Student: A methionine sits amid acidic side chains on one helix of our target, an IclR family transcriptional regulator from Lactobacillaceae. How does the 64-residue minibinder meet it?

The target sequence is MPETKLYGTVVVRAKEILDFIAQSRHAPSLKEISAGINMTKPTVLKILTTLDVLGLVTRSTDGKQYRLGMELFRYGQKVAEDFDIRQIAEAPLSTLRDQTDETINLGILANHRVTLVKKFESPQSVNLKSHIGGSMNLYSSSMGKAILATLDESKLADYLSTIGHLEAITPNTITDTEKLKQDLAHVRERGYSIDNEENEPDVYCLGFSLIKKGELYGAFSITTPKYRMSIDRQEMFITFAKAAQQKIIATL

The starting binder is GERERARKRQYAALLRRLVATRIEIVAVRDAIKRRGTEALRREHRALMRREDALFDAMERVRRQ

Computed backbone of the complex, before any changes:
């Protein structure tokens, strides 16, 4: 398939800078950004200066550090106002968390990744960590594989071409394209995905897509430490999750 | 064969009972949060014992 040509390479560079700042634990310096994305300081500085003027980044008072700007919050608010999957899924997924006592995540497809938009935390004392706004690979996560299973052959091929390689995240990560397609066929047949320590060691996840009449709205997962997922608990969880899925889809 | 289909039906029945029991457990937990009584706590313990017994029965059927 032909690759989409990109025009305005400065926009691509600006996104790389924004992504680096977004992923940093602390507000990075110019030097840290330049080194982190392998881009020269003069080029990074030019782009940061424009982003600062536009309100997309904020330069610290001492001029040495950069944070994401408030304009991005406004864009996020508009997205939330126009897309209501978090609200629609709230009650069903809160109930699912109560029925399973495990963490339920709600994610959407953005930029060929799963972006976490809502989390329903397990009441258990040992919990898995995830962050709203964080992202995961499609091929190695339960929500991601549930989403990939909804794609037609053309869109799946486009995704695989775009990422190039299926990099190993863990020893269990599916890194062979034909094996991934076989796994996705199983996902389509049974109606849910399994991430068996493929994205993180000791973590086992079940994933469920939210699609209606060909329109993808997102996906949710039951995420648990592997040691808590017995065969019989999995069967119970699938039963509850399919009921939650149907309830959400009926409202869409 | 017929033996395997019967075993699958038995497992499915136990799973339905487990699901129903878990729904009751969640409802009782919610009631305890609003106004915990000893009667409700006794009911919760009894439901938890039923859940344990259902898990044991399901494992036994799978191992047949």
């Amino acid at each position: 398939m032909p690759e989409t040509k990109l025009y305005g390479t400065v926009v691509v560079r600006a996104k790389e800078i924004l992504d680096f700042i977004a992923q940093s634990r602390h507000a990075p310096s110019l030097k840290e950004i330049s080194a982190g994305i392998n881009m020269t300081k003069p080029t990074v500085l030019k782009i940061l200066t424009t982003l600062d003027v536009l309100g997309l980044v904020t330069r610290s008072t001492d001029g040495k550090q950069y944070r994401l700007g408030m304009e991005l919050f406004r864009y996020g608010q508009k997205v939330a106002e126009d897309f209501d999957i978090r609200q629609i899924a709230e009650a069903p997924l809160s109930t699912l968390r109560d029925q399973t006592d495990e963490t339920i995540n709600l994610g959407i497809l953005a930029n060929h990744r799963v972006t976490l938009v809502k989390k329903f935390e397990s009441p258990q004392s040992v919990n898995l960590k995830s962050h709203i706004g964080g992202s995961m690979n499609l091929y190695s996560s339960s929500m991601g594989k549930a989403i990939l299973a909804t794609l037609d052959e053309s869109k799946l091929a486009d995704y695989l071409s775009t990422i190039g390689h299926l990099e190993a995240i863990t020893p269990n990560t599916i890194t062979d394209t034909e094996k991934l397609k076989q796994d996705l066929a199983h996902v389509r047949e049974r109606g849910y995905s399994i991430d068996n320590e493929e994205n993180e060691p000791d973590v086992y996840c079940l994933g469920f897509s939210l699609i209606k009449k060909g329109e993808l709205y997102g996906a949710f997962s039951i995420t648990t430490p592997k040691y808590r997922m017995s065969i019989d608990r999995q069967e119970m969880f699938i039963t509850f999750a399919k009921a939650a899925q149907q309830k959400i889809i009926a409202t869409l | 064969g017929e033996r395997e289909r019967a075993r699958k039906r038995q497992y499915a029945a136990l799973l339905r009972r487990l699901v129903a029991t878990r729904i009751e457990i969640v409802a009782v937990r919610d009631a305890i949060k609003r106004r915990g009584t000893e009667a409700l706590r006794r009911e919760h313990r009894a439901l938890m014992r039923r859940e344990d017994a259902l898990f044991d029965a399901m494992e036994r059927v799978r191992r047949q």

Tutor: All the structures and binding effects we discuss are inferred by computation, not observed. That methionine is the target's M236, surrounded by L15, L18 and R22 from the binder's first helix and F55 from its second. Nearby, the target presents the aromatic F240 and the acidic D98, D101, D232 and E235. Each mutant is compared with the parent sequence, meaning the best design so far.

Student: What does I23K/R35A do? I23, in the first helix, rests against the target's F240, while R35, in the binder's loop, has no lasting contact with the target.

Tutor: This mutant scores far below the parent sequence and cannot be placed reliably on the target. Putting a charged lysine where isoleucine meets an aromatic ring is a plausible cause, though the loop substitution may contribute.

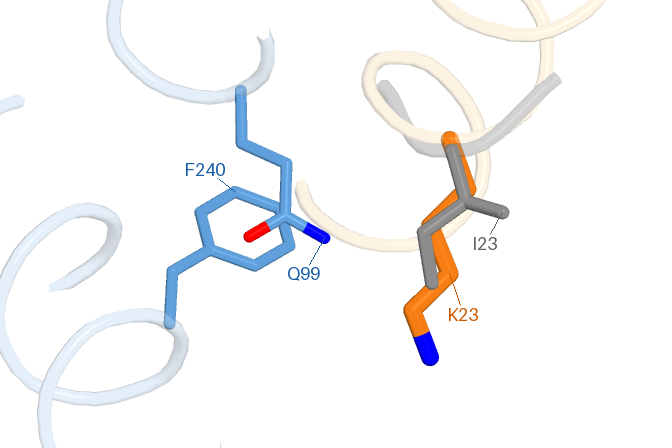
I23K beside Q99 and F240, with the old side chain in gray, the new one in orange and target residues in blue. Here and below, any dashes link polar atoms that lie close in one sampled model; the text follows the consensus of the predictions, so the two can differ.

Student: And V26F/R62Y? V26, in the first helix, touches the target's D98 and Q99. R62, in the second, lies against the target's I231 and forms a salt bridge with D232.

Tutor: The calculation strongly disfavors it. No dependable binding arrangement emerges. Tyrosine lacks the charge for that salt bridge, and phenylalanine may be too large for valine's place, but the two effects cannot be separated.

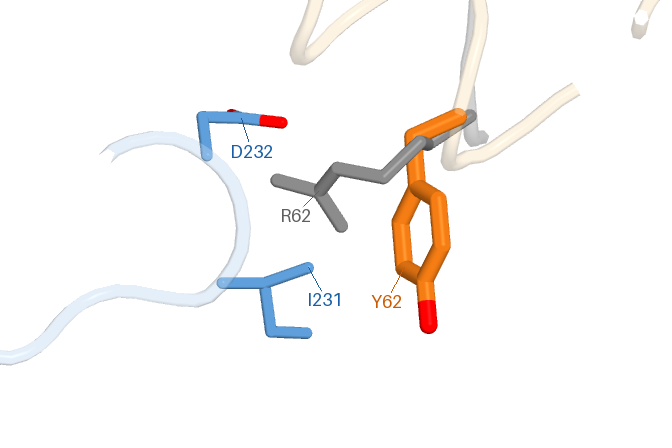
R62Y near the target's I231 and D232, with the mutant laid onto the parent's pose.

Student: M58A/R62K keeps a positive charge at 62 and trims M58, a second-helix residue touching the target's D232. How does it fare?

Tutor: It is expected to be a much weaker binder, and its position on the target is uncertain. Lysine may not reproduce the reach and hydrogen bonding of arginine, or the lost methionine packing may matter. Keeping the charge is not enough in this pair.

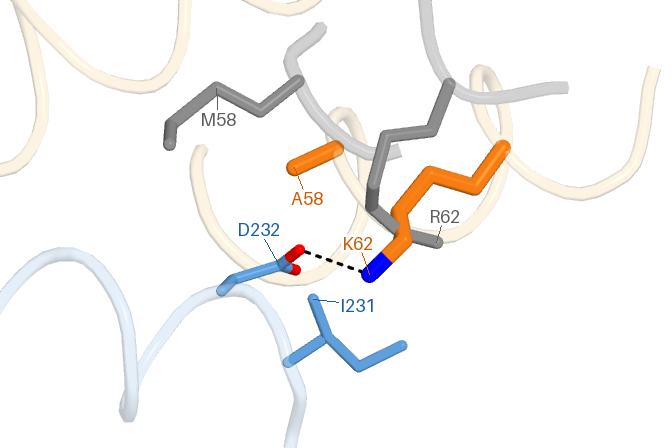
M58A and R62K with the target's D232 and I231.

Student: What about Y11K/L15M in the first helix? Y11 hydrogen-bonds to the target's D232 and leans on both it and E235. L15 contacts E235 and M236.

Tutor: It scores about level with the parent sequence, which is retained. K11 forms a salt bridge with E235, and M15 keeps leucine's partners. The new ion pair may offset the lost tyrosine contacts, while methionine supplies a similar nonpolar surface.

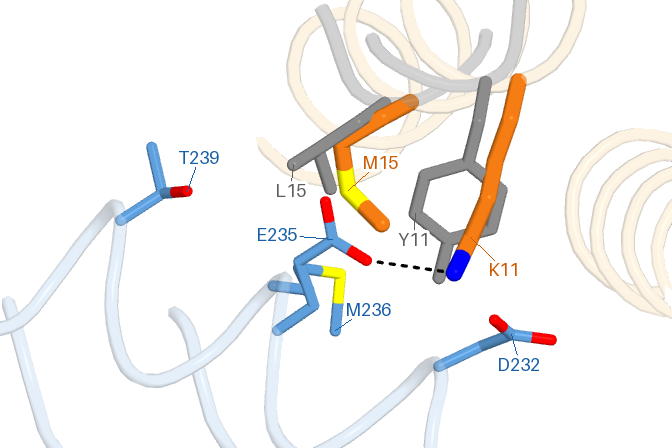
Y11K and L15M among the target's D232, E235, M236 and T239.

Student: Suppose only the arginine facing the target's I231 and D232 changes, as in R62L.

Tutor: The predicted effect is large and negative, with no trustworthy placement of the binder. This time position 62 alone is responsible. Leucine could in principle suit I231, but it cannot pair with D232, which suggests that the salt bridge is important.

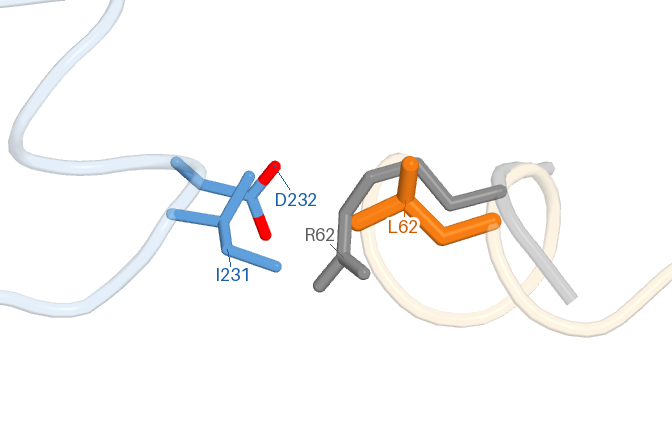
R62L superimposed on the parent's pose, next to the target's I231 and D232.

Student: R17E/E24R reverses two charges in the first helix. Neither original residue consistently touches the target. What happens?

Tutor: This mutant is favored by the calculation and becomes the parent sequence. E17 and R24 make no regular target contact either, so the interface contacts do not explain the gain. Net charge is unchanged; perhaps its new distribution suits the binder's own fold.

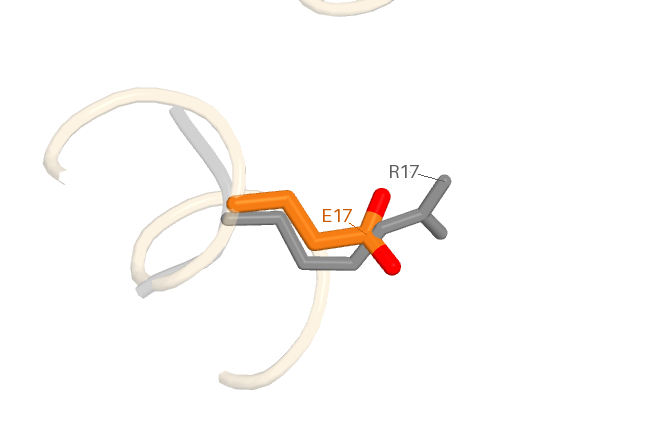
R17E, with no target residue close enough to be drawn.

Student: With R17E/E24R carried forward, what comes of I23W/V26H? The isoleucine meets the target's F240, and the valine meets D98 and Q99.

Tutor: It is far inferior by the score, and the binder has no well-defined seat. Both substitutions replace compact, branched side chains with rings. Crowding seems likely, although either ring could be the source.

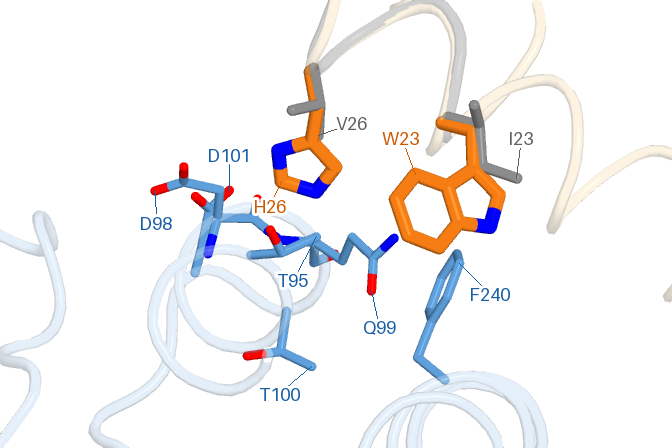
I23W and V26H laid onto the parent's pose, with the target's T95, D98, Q99, T100, D101 and F240.

Student: How about A39E? That alanine is in the second helix and has no regular partner on the target.

Tutor: The predicted effect is neutral, so A39 stays. Glutamate finds no target partner either, and its charge is probably too remote to matter.

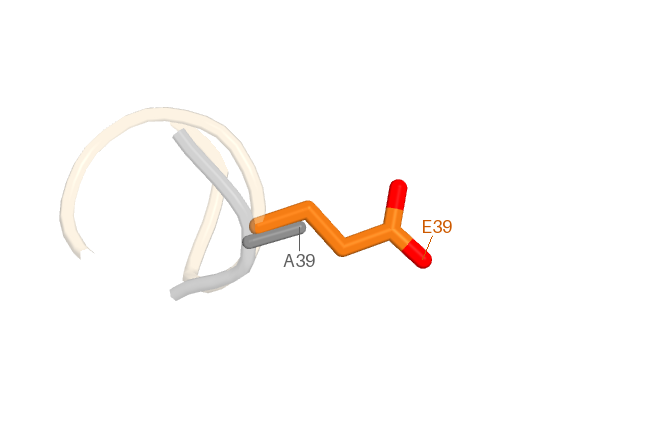
A39E, with no target residue within drawing range.

Student: R62W offers a large aromatic ring where arginine contacts the target's I231 and D232. How does that compare?

Tutor: It scores far below the parent sequence, leaving the bound arrangement unresolved. As with leucine, added hydrophobic surface apparently cannot replace arginine's interaction with the aspartate.

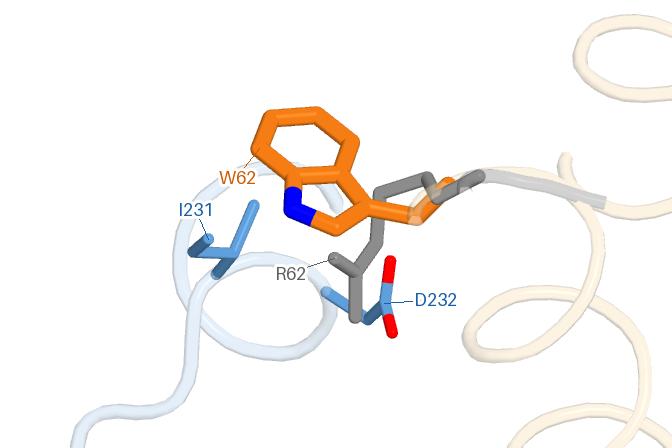
R62W by the target's I231 and D232, overlaid on the parent's pose.

Student: What does V19F give? V19 sits in the first helix, against the target's T239 and F240.

Tutor: A much weaker binder is expected, and no reliable complex is predicted. Phenylalanine might seem a natural partner for F240, but the space probably fits a small side chain, so a ring could force the helices of binder and target apart.

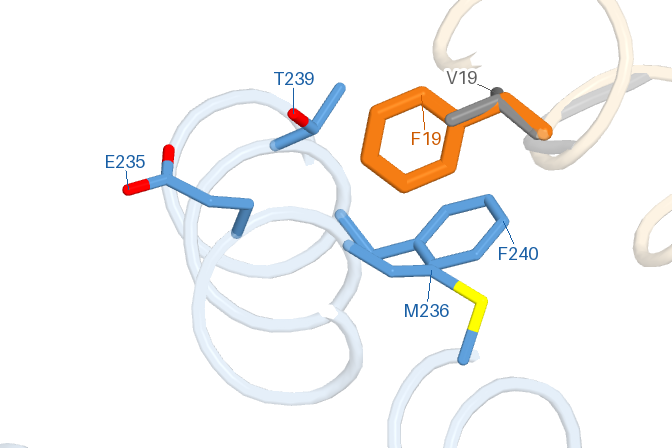
V19F placed on the parent's pose, with the target's E235, M236, T239 and F240.

Student: And D56R, a charge reversal at a second-helix position with no persistent target contact?

Tutor: It is heavily disfavored by the calculation, and the binder's placement becomes uncertain. No lost target contact accounts for this. The aspartate might help stabilize this arginine-rich binder internally, but that is conjecture.

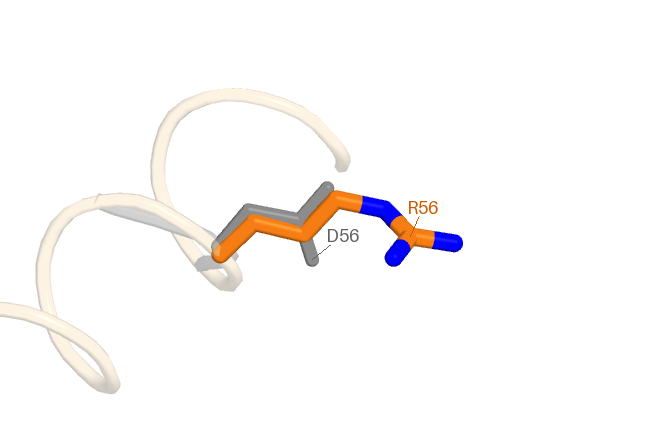
D56R laid onto the parent's pose, with no target residue near enough to show.

Student: Y11M/V19I changes the tyrosine that hydrogen-bonds to the target's D232 and touches E235, along with the valine against T239 and F240. What is predicted?

Tutor: The predicted effect is negative. M11 only grazes D232, I19 keeps valine's partners, and the binder's E59 now lies close to D232, like charge beside like. The lost hydrogen bond, that repulsion or isoleucine's extra bulk could each contribute.

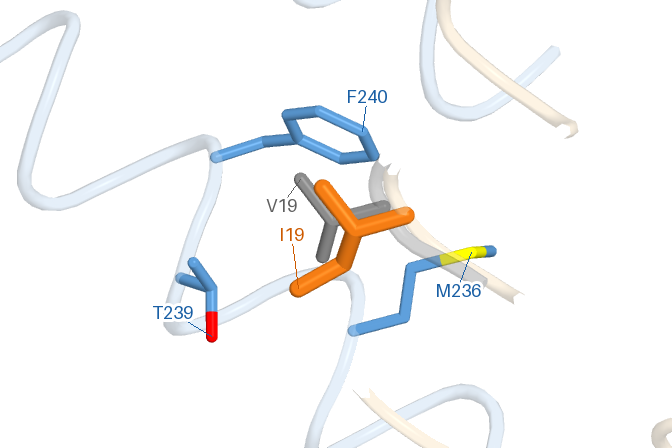
V19I with the target's M236, T239 and F240.

Student: What about L15F/R22L? L15 touches the target's E235 and M236. R22 hydrogen-bonds to the target's backbone at D98 and Q99, pairs with D101, and lies along Q99, M236 and F240.

Tutor: By the score, this mutant is greatly inferior, and it has no convincing position on the target. Leucine can supply neither arginine's side-chain hydrogen bonds nor its salt bridge. That is a likely cost, though the larger residue at 15 may also interfere.

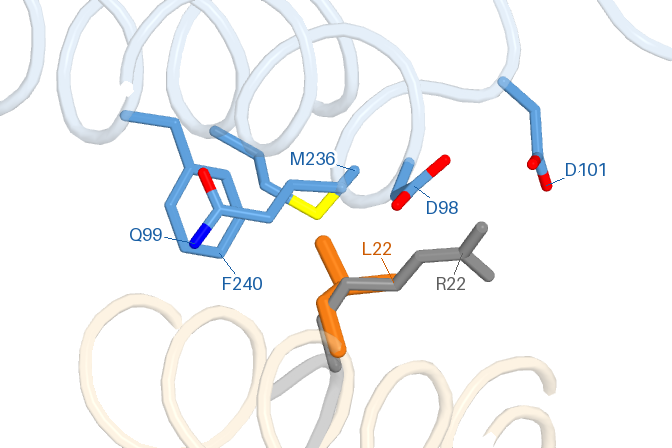
R22L overlaid on the parent's pose, among the target's D98, Q99, D101, M236 and F240.

Student: L18P/R62A alters the leucine on the target's M236 and the arginine at I231 and D232. How does it do?

Tutor: It scores far below the parent sequence. The binder is modelled in a different position, with P18 just brushing the target's R233 and A62 its Y227. Proline tends to disrupt helices and alanine cannot form a salt bridge, so either could unsettle the original interface.

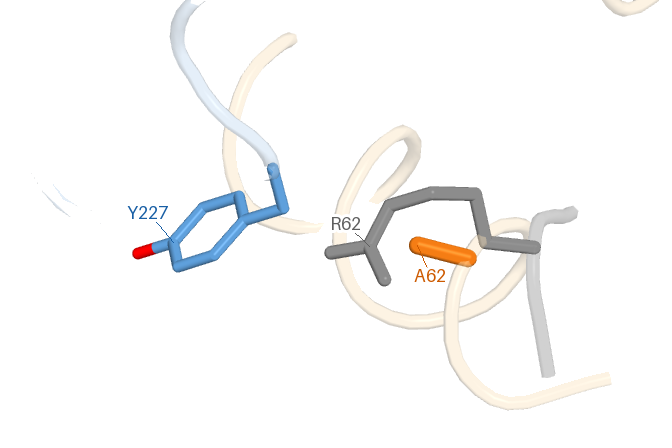
R62A near the target's Y227, with the parent binder laid onto the mutant's pose.

Student: And V19Y/R22Q? V19 meets the target's T239 and F240, while R22 spans its D98, Q99, D101, M236 and F240.

Tutor: The calculation disfavors it by a wide margin and gives no secure placement. Tyrosine may crowd position 19, as phenylalanine seems to. Glutamine can hydrogen-bond, but it is shorter than arginine and has no charge to offer D101.

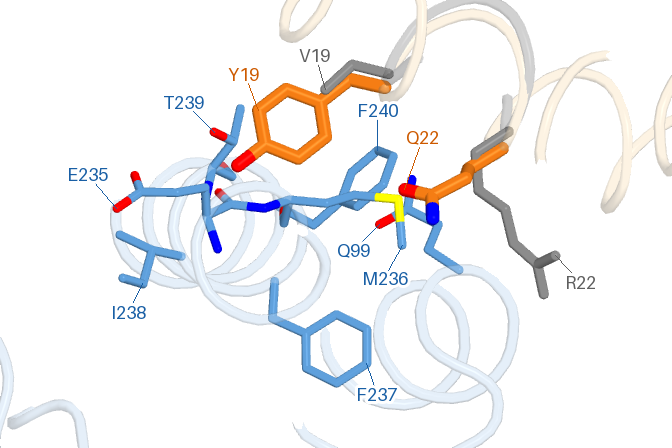
V19Y and R22Q on the parent's pose, with target residues including Q99, M236, T239 and F240.

Student: What follows from L18K/R62Q, replacing the leucine beside the target's M236 and the arginine paired with its D232?

Tutor: This is expected to be a far weaker binder, with contacts too uncertain to describe. Lysine brings a charge to a nonpolar contact, while glutamine removes one from an ion pair. Both are plausible liabilities.

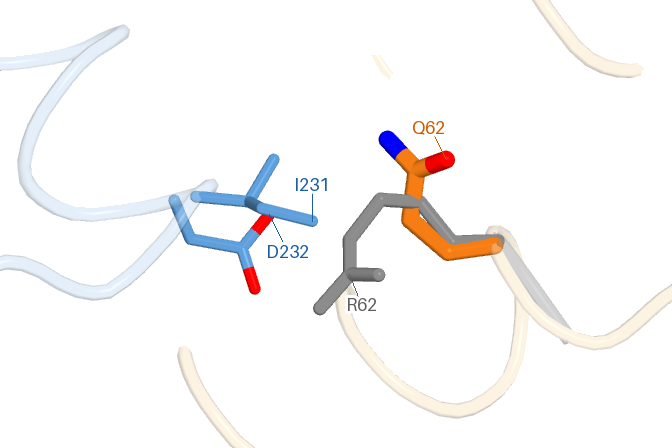
R62Q superimposed on the parent's pose, beside the target's I231 and D232.

Student: How does Y11H behave, given tyrosine's hydrogen bond to the target's D232 and its contact with E235?

Tutor: It is about equal by the score, and Y11 is kept. Histidine rests against E235 and hydrogen-bonds to it. Taken with the lysine and methionine mutants, this suggests that position 11 benefits from a polar interaction with either acid.

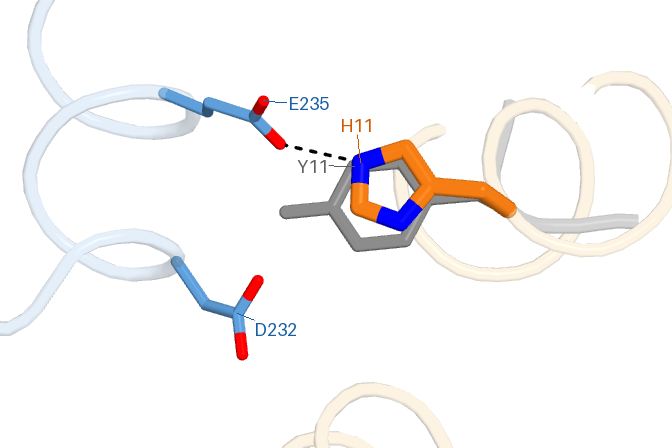
Y11H with the target's D232 and E235.

Student: What does E59K do? E59, in the second helix, makes only glancing contact with the target's D232.

Tutor: It scores above the parent sequence and takes its place. K59 still only skims D232, but the binder's R62 now nestles against that aspartate as well as forming its salt bridge. Exchanging a negative charge for a positive one near an acid probably relieves repulsion and may help R62 settle.

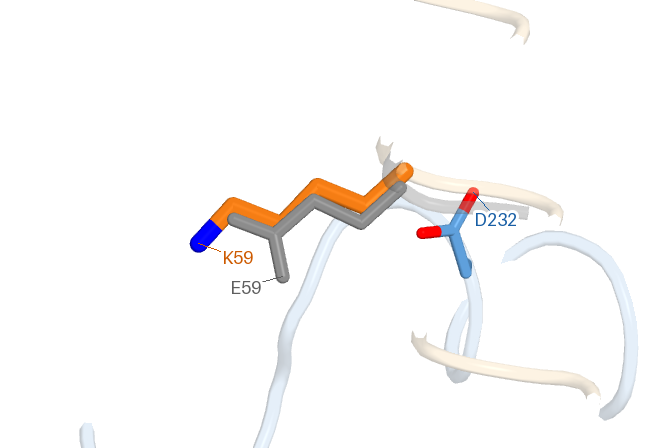
E59K beside the target's D232.

Student: Which design is best overall?

Tutor: The one carrying R17E/E24R/E59K. It scores far above the starting binder, and its interface is predicted with confidence.

Its sequence is GERERARKRQYAALLRELVATRIRIVAVRDAIKRRGTEALRREHRALMRREDALFDAMKRVRRQ

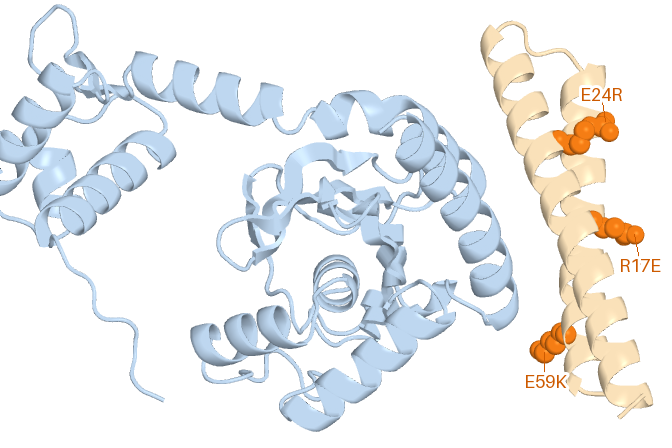
The whole final complex, with the target in pale blue, the binder in pale orange and the side chains changed by R17E/E24R/E59K as orange spheres.

Student: So what does this target want from a binder?

Tutor: The predictions favor a closely fitted nonpolar center with positive charges at its edges. The binder's L15, L18 and F55 cover the target's M236, while V19 and I23 meet F240. V26 sits against the target's D98 and Q99, and M58 against D232. Compact side chains look preferable at binder positions 19, 23 and 26, though only 19 has evidence from a single substitution.

Around that center, the clearest preference is for arginine at 62, facing the target's D232, with lysine favored over glutamate at nearby 59. The binder's R22 and R29 pair with the target's D101, although R22 changes only in double mutants and R29 is untested. Position 11 appears to accept several side chains able to bond with an acid.

The predictions argue against an aromatic ring at 19 or a hydrophobic replacement for R62 and, less directly, against lysine in the nonpolar center or proline within a helix. They also favor keeping D56 and the E17/R24 pair, so even positions without a regular target contact deserve care.